# Designing a Minibinder for an Archease Domain

The target is an archease domain-containing protein from Saccharopolyspora rectivirgula. Its binding site combines an acidic helical stretch with a neighboring strand and loops, and the binder is a helical protein of 65 residues.

Target sequence: MSEGFRLLPHTADVRFEAWGPTREACLAQAVRAFTATFAEVSGAHPDQRRSVVLDAEQDEQLLLAALDELVFLLDTEDAVPVDVSAERTDGGALLQLWTTSVRVLRSTGAAPKAVSLHGLQFSRENDEWRCSVTLDV

Starting binder: PQYFTQFLPFLQKLAIPFGVTEAEKARYTAEFEEEVRQDPEHPFEVRRSFLKRLNQELKERAAAQ

In silico complex, binder last:
Amino acid sequence: MSEGFRLLPHTADVRFEAWGPTREACLAQAVRAFTATFAEVSGAHPDQRRSVVLDAEQDEQLLLAALDELVFLLDTEDAVPVDVSAERTDGGALLQLWTTSVRVLRSTGAAPKAVSLHGLQFSRENDEWRCSVTLDV
Amino acid sequence: PQYFTQFLPFLQKLAIPFGVTEAEKARYTAEFEEEVRQDPEHPFEVRRSFLKRLNQELKERAAAQ
């Protein structure tokens, strides 16, 4: 039997805040912040548009659903949003995402592996919507 | 062993539009777990690679039907 050791994977964090005059404006800014944590978006050309229906009874669940969808798209298609719009629906929100391949963007950080529930906040304060997000990278 | 918080939810998201059965989901989960065992220091890269390959396979399967 040999001797040895193995370093285990570890989580690093990237954090952002976003805000806007409506819930949907703030949600859209959170989507923009997601890509900005690891890639340069300025001047990017989308190659696909897709609609995402988000159903959630609480605002923090809505934010989590949006960001989890982005991690899913990155995992399954190497796709990231470079533009977004959001509108309120009866069940939560509808996102339009303009996406491109992450491979054509200049990397500026580590791609996120997951959205952390720790410190996840999304609420209205003094006529302004704000959120705080931690991404595991 | 490394834990992924997102593999099962993401597999379920793929299962719905492509009609993946419960038996198939169990098989894919076992295959994923074996790939992690073969590269235990990079479990998130394995998840990303596995799900990308699976998504492509399911799209090709759907197109052939």

All structures and outcomes here are computed by a prediction model, and real binding may differ.

The target's helix presents Val71 and Phe72 among the carboxylates of Asp68, Glu69 and Asp75, with Asp78, Pro112 and Lys113 nearby. The binder meets this surface with helices 1 and 3. Each variant carries one mutation and is compared with the incumbent, the best design so far.

## 1. Phe10→His

Phe10, in binder helix 1, rests against the target's Val71, Phe72 and Asp75. Histidine here is predicted to destabilize the complex. It hydrogen-bonds to target Asp68 and still touches Val71 and Phe72, but leaves Asp75. The new bond probably cannot repay the loss of a larger, less polar ring.

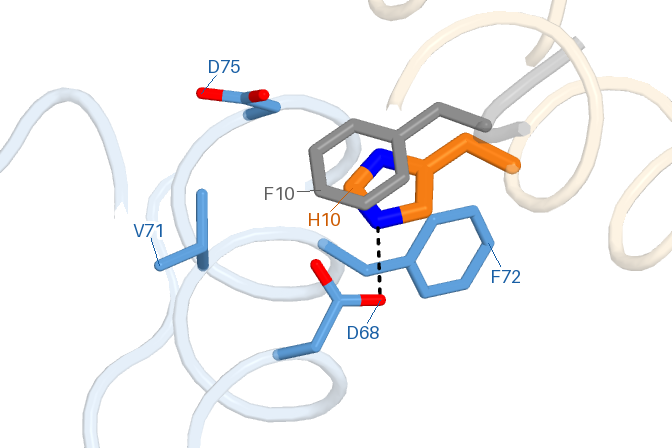
Phe10→His beside target Asp68, Val71, Phe72 and Asp75, with the old side chain gray, the new one orange and target residues blue. The close-ups each come from a single predicted structure, whose polar contacts are dashed; a bond that most other predictions lack is treated as absent in the text.

## 2. Glu41→Val

Glu41 lies in a binder loop and has no lasting contact with the target. Predicted affinity is essentially unchanged with valine, so the incumbent stays. Valine reaches the target's Pro9, but this peripheral contact apparently adds little.

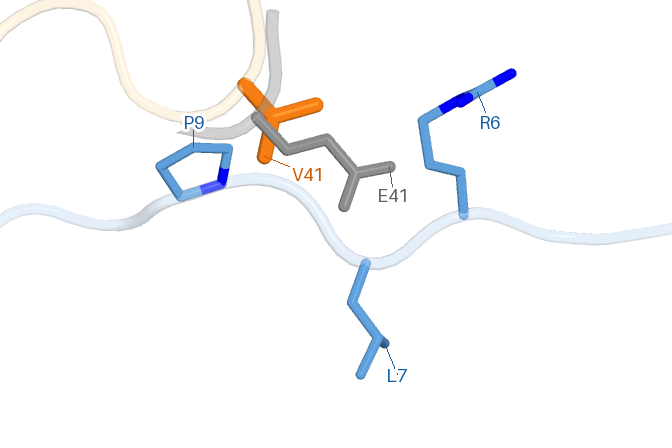
Glu41→Val near target Arg6, Leu7 and Pro9.

## 3. Pro17→Gln

Pro17, in binder helix 1, makes no persistent target contact. The glutamine variant scores above the incumbent and replaces it. Glutamine also stays clear of the target, so contacts do not explain the gain. It may favor the helix by supplying the backbone NH that proline lacks.

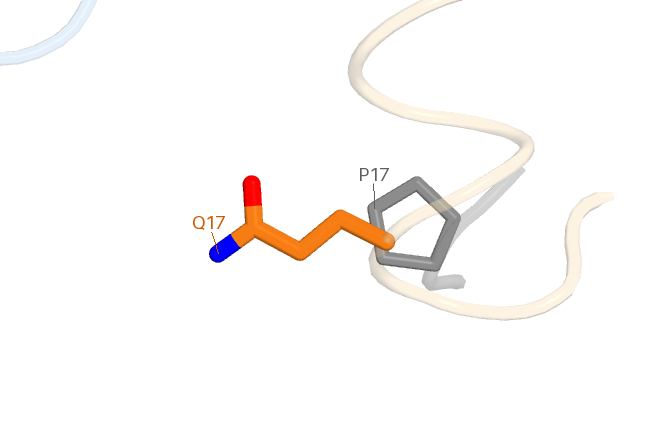
Pro17→Gln, with no target residue close enough to draw.

## 4. Pro9→Arg

The binder's Pro9, also in helix 1, does not engage the target. With arginine, predicted affinity rises, and the mutation is carried forward. Arg9 forms a salt bridge with target Asp68, and binder Phe10 now packs against that aspartate too. Either the new contacts or the removal of a helical proline could be responsible.

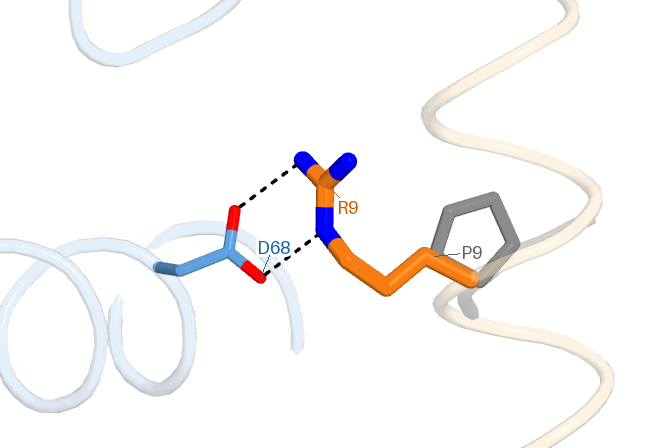
Pro9→Arg beside target Asp68.

## 5. Phe44→Leu

Phe44, in binder helix 3, lies against the target's Lys113. Leucine is predicted to destabilize the complex greatly. It still touches Lys113, and binder Glu45 gains a salt bridge to that lysine. A flat aromatic face probably suits the lysine's long side chain better than a branched aliphatic group does.

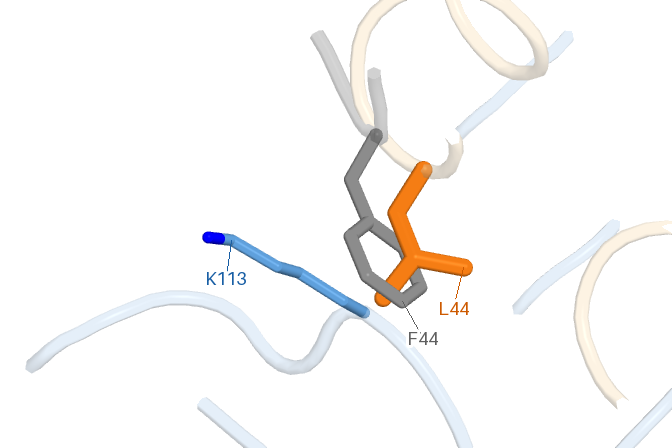
Phe44→Leu beside target Lys113.

## 6. Leu14→Asn

Leu14, in binder helix 1, packs against target Phe72. The asparagine variant scores far below the incumbent. No reliable bound arrangement emerges, so its contacts cannot be read. A short polar amide is plausibly a poor cover for the target's hydrophobic ring.

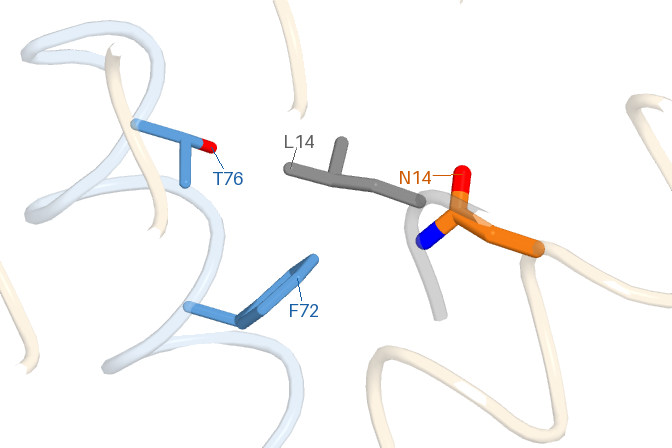
Leu14→Asn near target Phe72 and Thr76.

## 7. Lys13→Met

Lys13, in binder helix 1, pairs with target Glu69 and leans on Phe72. Predicted affinity falls with methionine. The contact with Phe72 survives but the salt bridge disappears, suggesting that lysine's charged tip contributes alongside its hydrocarbon stem.

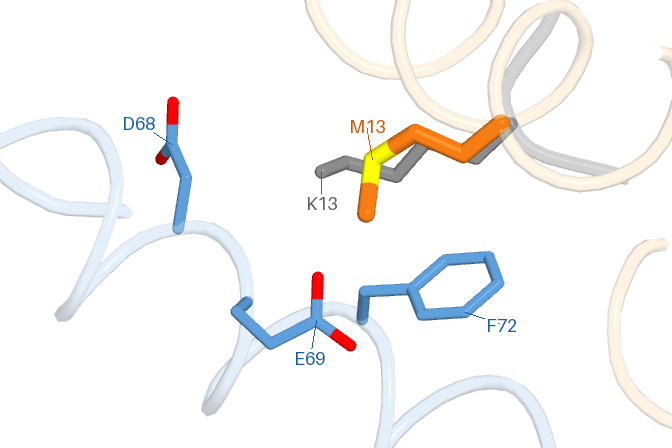
Lys13→Met near target Asp68, Glu69 and Phe72.

## 8. Phe10→Gln

The incumbent's Phe10 spans target Asp68, Val71, Phe72 and Asp75. Glutamine sends predicted affinity sharply down. It hydrogen-bonds to Asp75 but packs only against Phe72. As with histidine, a polar bond seems a poor exchange for broad ring packing.

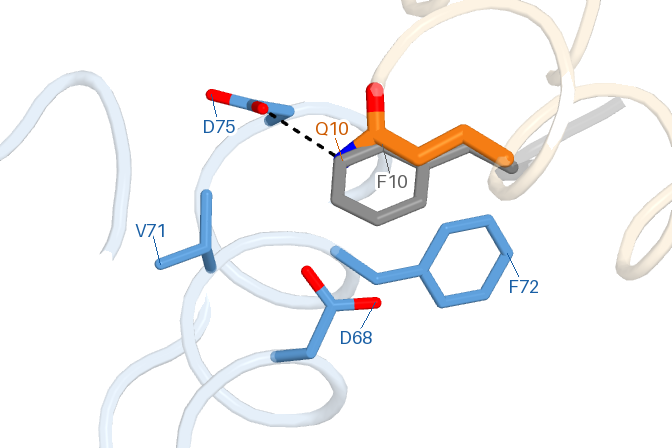
Phe10→Gln among target Asp68, Val71, Phe72 and Asp75.

## 9. Arg48→Trp

Arg48, in binder helix 3, packs and forms a salt bridge with target Asp75, and hydrogen-bonds to the backbone of Pro112. Tryptophan is predicted to be strongly destabilizing. It gives up these interactions and touches target Val71 instead. The rigid, neutral indole probably cannot reproduce arginine's polar connections.

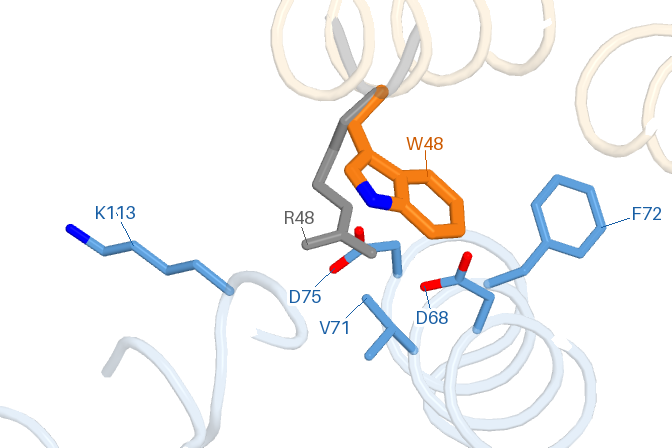
Arg48→Trp near target Val71, Asp75 and Lys113, with the old binder superimposed on the new pose.

## 10. Leu14→Tyr

This mutation puts an aromatic ring where binder Leu14 meets target Phe72. The variant scores well below the incumbent, by a large margin, and the model cannot place it with confidence. Since both asparagine and tyrosine fare badly, the position may need leucine's moderate size as well as its nonpolar character.

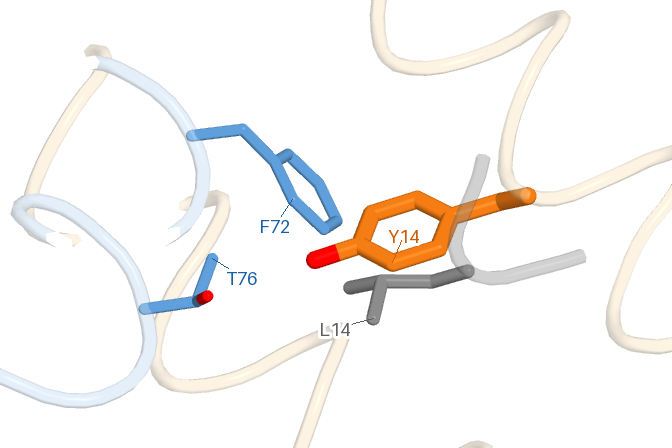
Leu14→Tyr near target Phe72 and Thr76.

## 11. Phe44→Met

Binder Phe44, which lies on target Lys113, is exchanged for a flexible chain. Predicted affinity falls, though less than with leucine. Methionine keeps the contact, and binder Glu45 again pairs with Lys113. Flexibility may let methionine mimic part of the ring's surface.

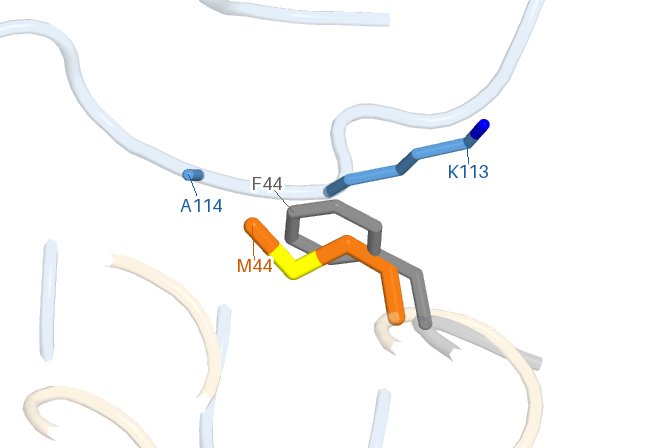
Phe44→Met beside target Lys113 and Ala114.

## 12. Arg9→Ala

Binder Arg9 forms a salt bridge with target Asp68. The alanine variant scores about level with the incumbent, which is retained. Alanine has no stable target contact, so the bridge appears dispensable. The earlier gain at this position probably came mainly from removing proline.

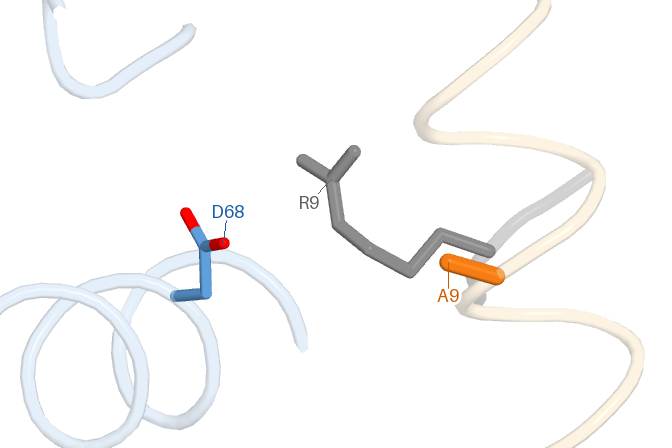
Arg9→Ala beside target Asp68.

## 13. Arg47→Lys

Arg47, in binder helix 3, pairs with target Asp75 and hydrogen-bonds to the backbone of Lys113. Lysine is predicted to stabilize the complex, and this variant becomes the incumbent. It keeps the salt bridge but loses the hydrogen bond, while binder Arg48 packs against target Leu74. The smaller charged group may fit better beside Arg48, though the contacts offer no clear explanation.

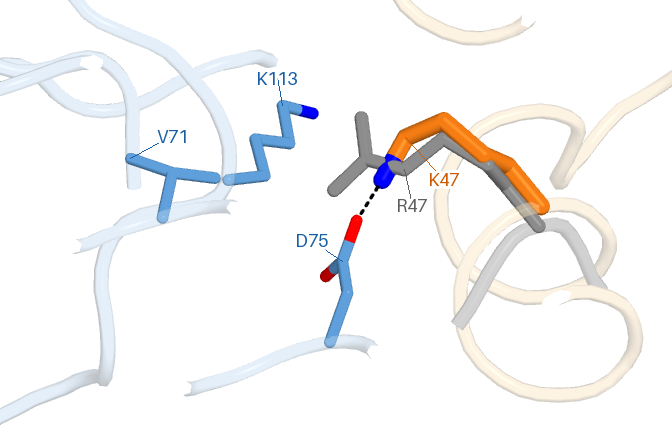
Arg47→Lys near target Val71, Asp75 and Lys113.

## 14. Arg48→Tyr

Binder Arg48 now touches target Leu74 as well as Asp75 and the Pro112 backbone. With tyrosine, predicted affinity drops steeply. The ring packs against Asp75 and its hydroxyl can bond to target Asp78, but the salt bridge and backbone bond are gone. A neutral donor seems unable to stand in for arginine.

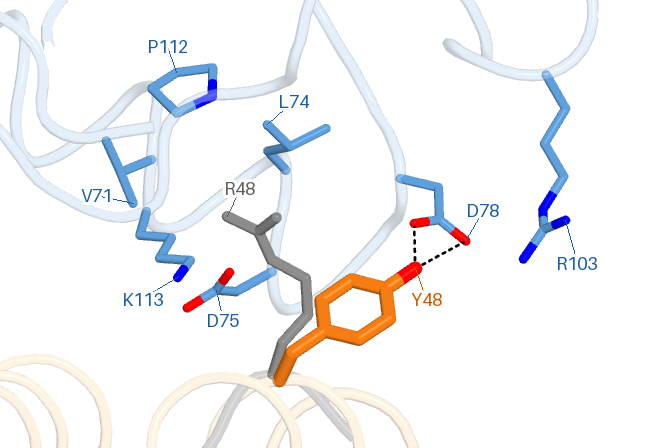
Arg48→Tyr near target Leu74, Asp75, Asp78 and Pro112.

## 15. Phe10→Leu

Leucine replaces the binder ring that covers target Asp68, Val71, Phe72 and Asp75. The variant scores far below the incumbent. Leucine reaches only Asp68 and Phe72, and binder Gln6 and Arg48 lose their hydrogen bonds to the target backbone. Hydrophobicity alone looks insufficient: histidine, which keeps a flat ring, was the least costly replacement.

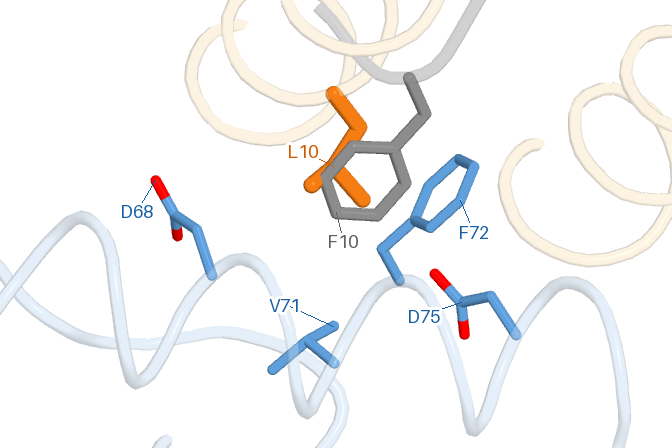
Phe10→Leu among target Asp68, Val71, Phe72 and Asp75.

## 16. Lys13→Val

Binder Lys13 links target Glu69 and Phe72. Valine is predicted to destabilize the complex severely. Like methionine, it touches Phe72 without a salt bridge. Its greater cost may reflect a short, β-branched side chain that covers less of the ring and sits poorly in helices.

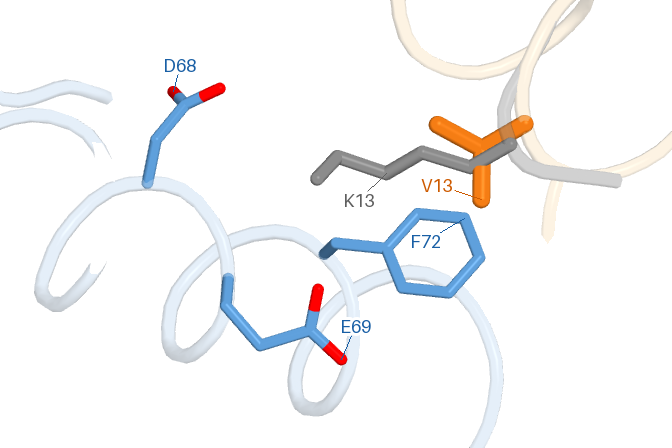
Lys13→Val near target Asp68, Glu69 and Phe72.

## 17. Lys13→Glu

This mutation reverses the charge of binder Lys13, the partner of target Glu69 and neighbor of Phe72. Predicted affinity falls. Glutamate still packs against Phe72 but brings a like charge close to Glu69. It nevertheless costs less than valine, suggesting that length and helix preference matter along with charge.

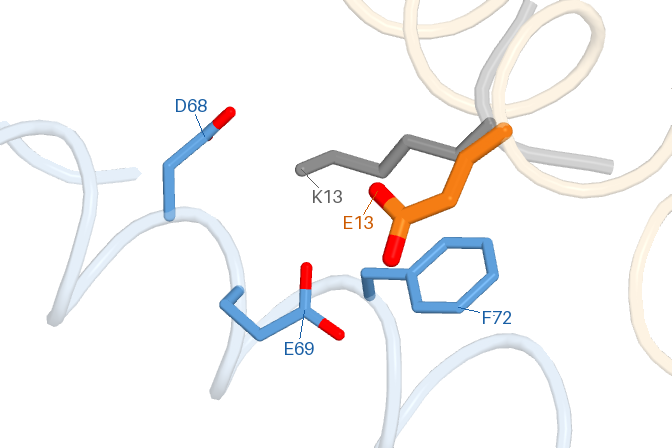
Lys13→Glu near target Asp68, Glu69 and Phe72.

## 18. Arg48→Leu

Leucine takes the place of binder Arg48, which contacts target Leu74, Asp75 and Pro112. A large destabilization is predicted. Only packing against Asp75 remains. All three replacements lose both the salt bridge and the backbone bond, so these probably matter, although their shares cannot be separated.

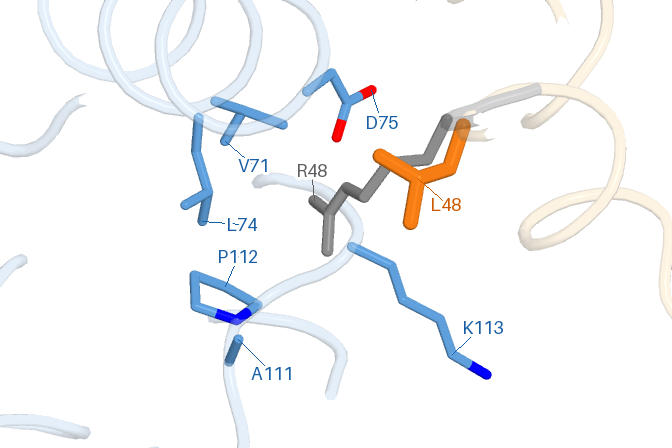
Arg48→Leu near target Leu74, Asp75, Pro112 and Lys113.

## 19. Arg9→Pro

Binder Arg9, paired with target Asp68, reverts to the starting residue. The variant scores far below the incumbent. Proline makes no lasting target contact, but neither did alanine, which was tolerated. The likely cause is therefore disturbance of helix 1 immediately before Phe10.

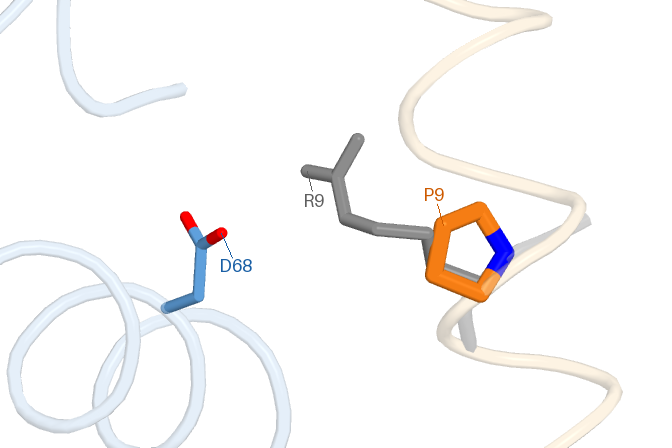
Arg9→Pro beside target Asp68.

## The resulting design

The best design carries Pro9→Arg + Pro17→Gln + Arg47→Lys. It scores far above the starting binder, and its interface is predicted with confidence.

Final binder: PQYFTQFLRFLQKLAIQFGVTEAEKARYTAEFEEEVRQDPEHPFEVKRSFLKRLNQELKERAAAQ

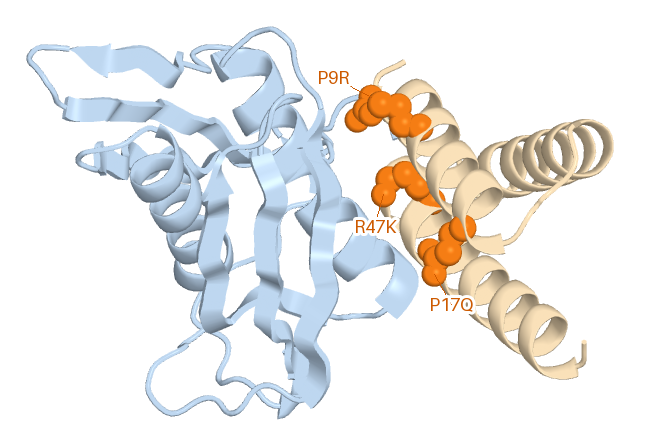
The final complex, with the target pale blue, the binder pale orange and the side chains that differ from the start as orange spheres.

## What this target wants from a binder

On binder helix 1, the predictions favor phenylalanine at position 10, spread across target Val71 and Phe72, and leucine at 14, also against Phe72. Position 13 is best served by a long, positive side chain that lies along the same ring and reaches target Glu69.

On helix 3, they favor an aromatic ring at 44 against target Lys113, lysine over arginine at 47, and arginine at 48 to join target Asp75 with the Pro112 backbone. Binder Gln6, Lys52 and Asn55 also make polar contacts, but their importance is untested.

The predictions argue against proline at binder positions 9 and 17, against trading Phe10's packing for a hydrogen bond, and against removing the positive charge at 13 or 48. Extra contacts at positions 9 and 41 appear to add little. The favored binder has well-formed helices, closely fitted nonpolar side chains around the target's Phe72, and positive charges facing its Glu69 and Asp75.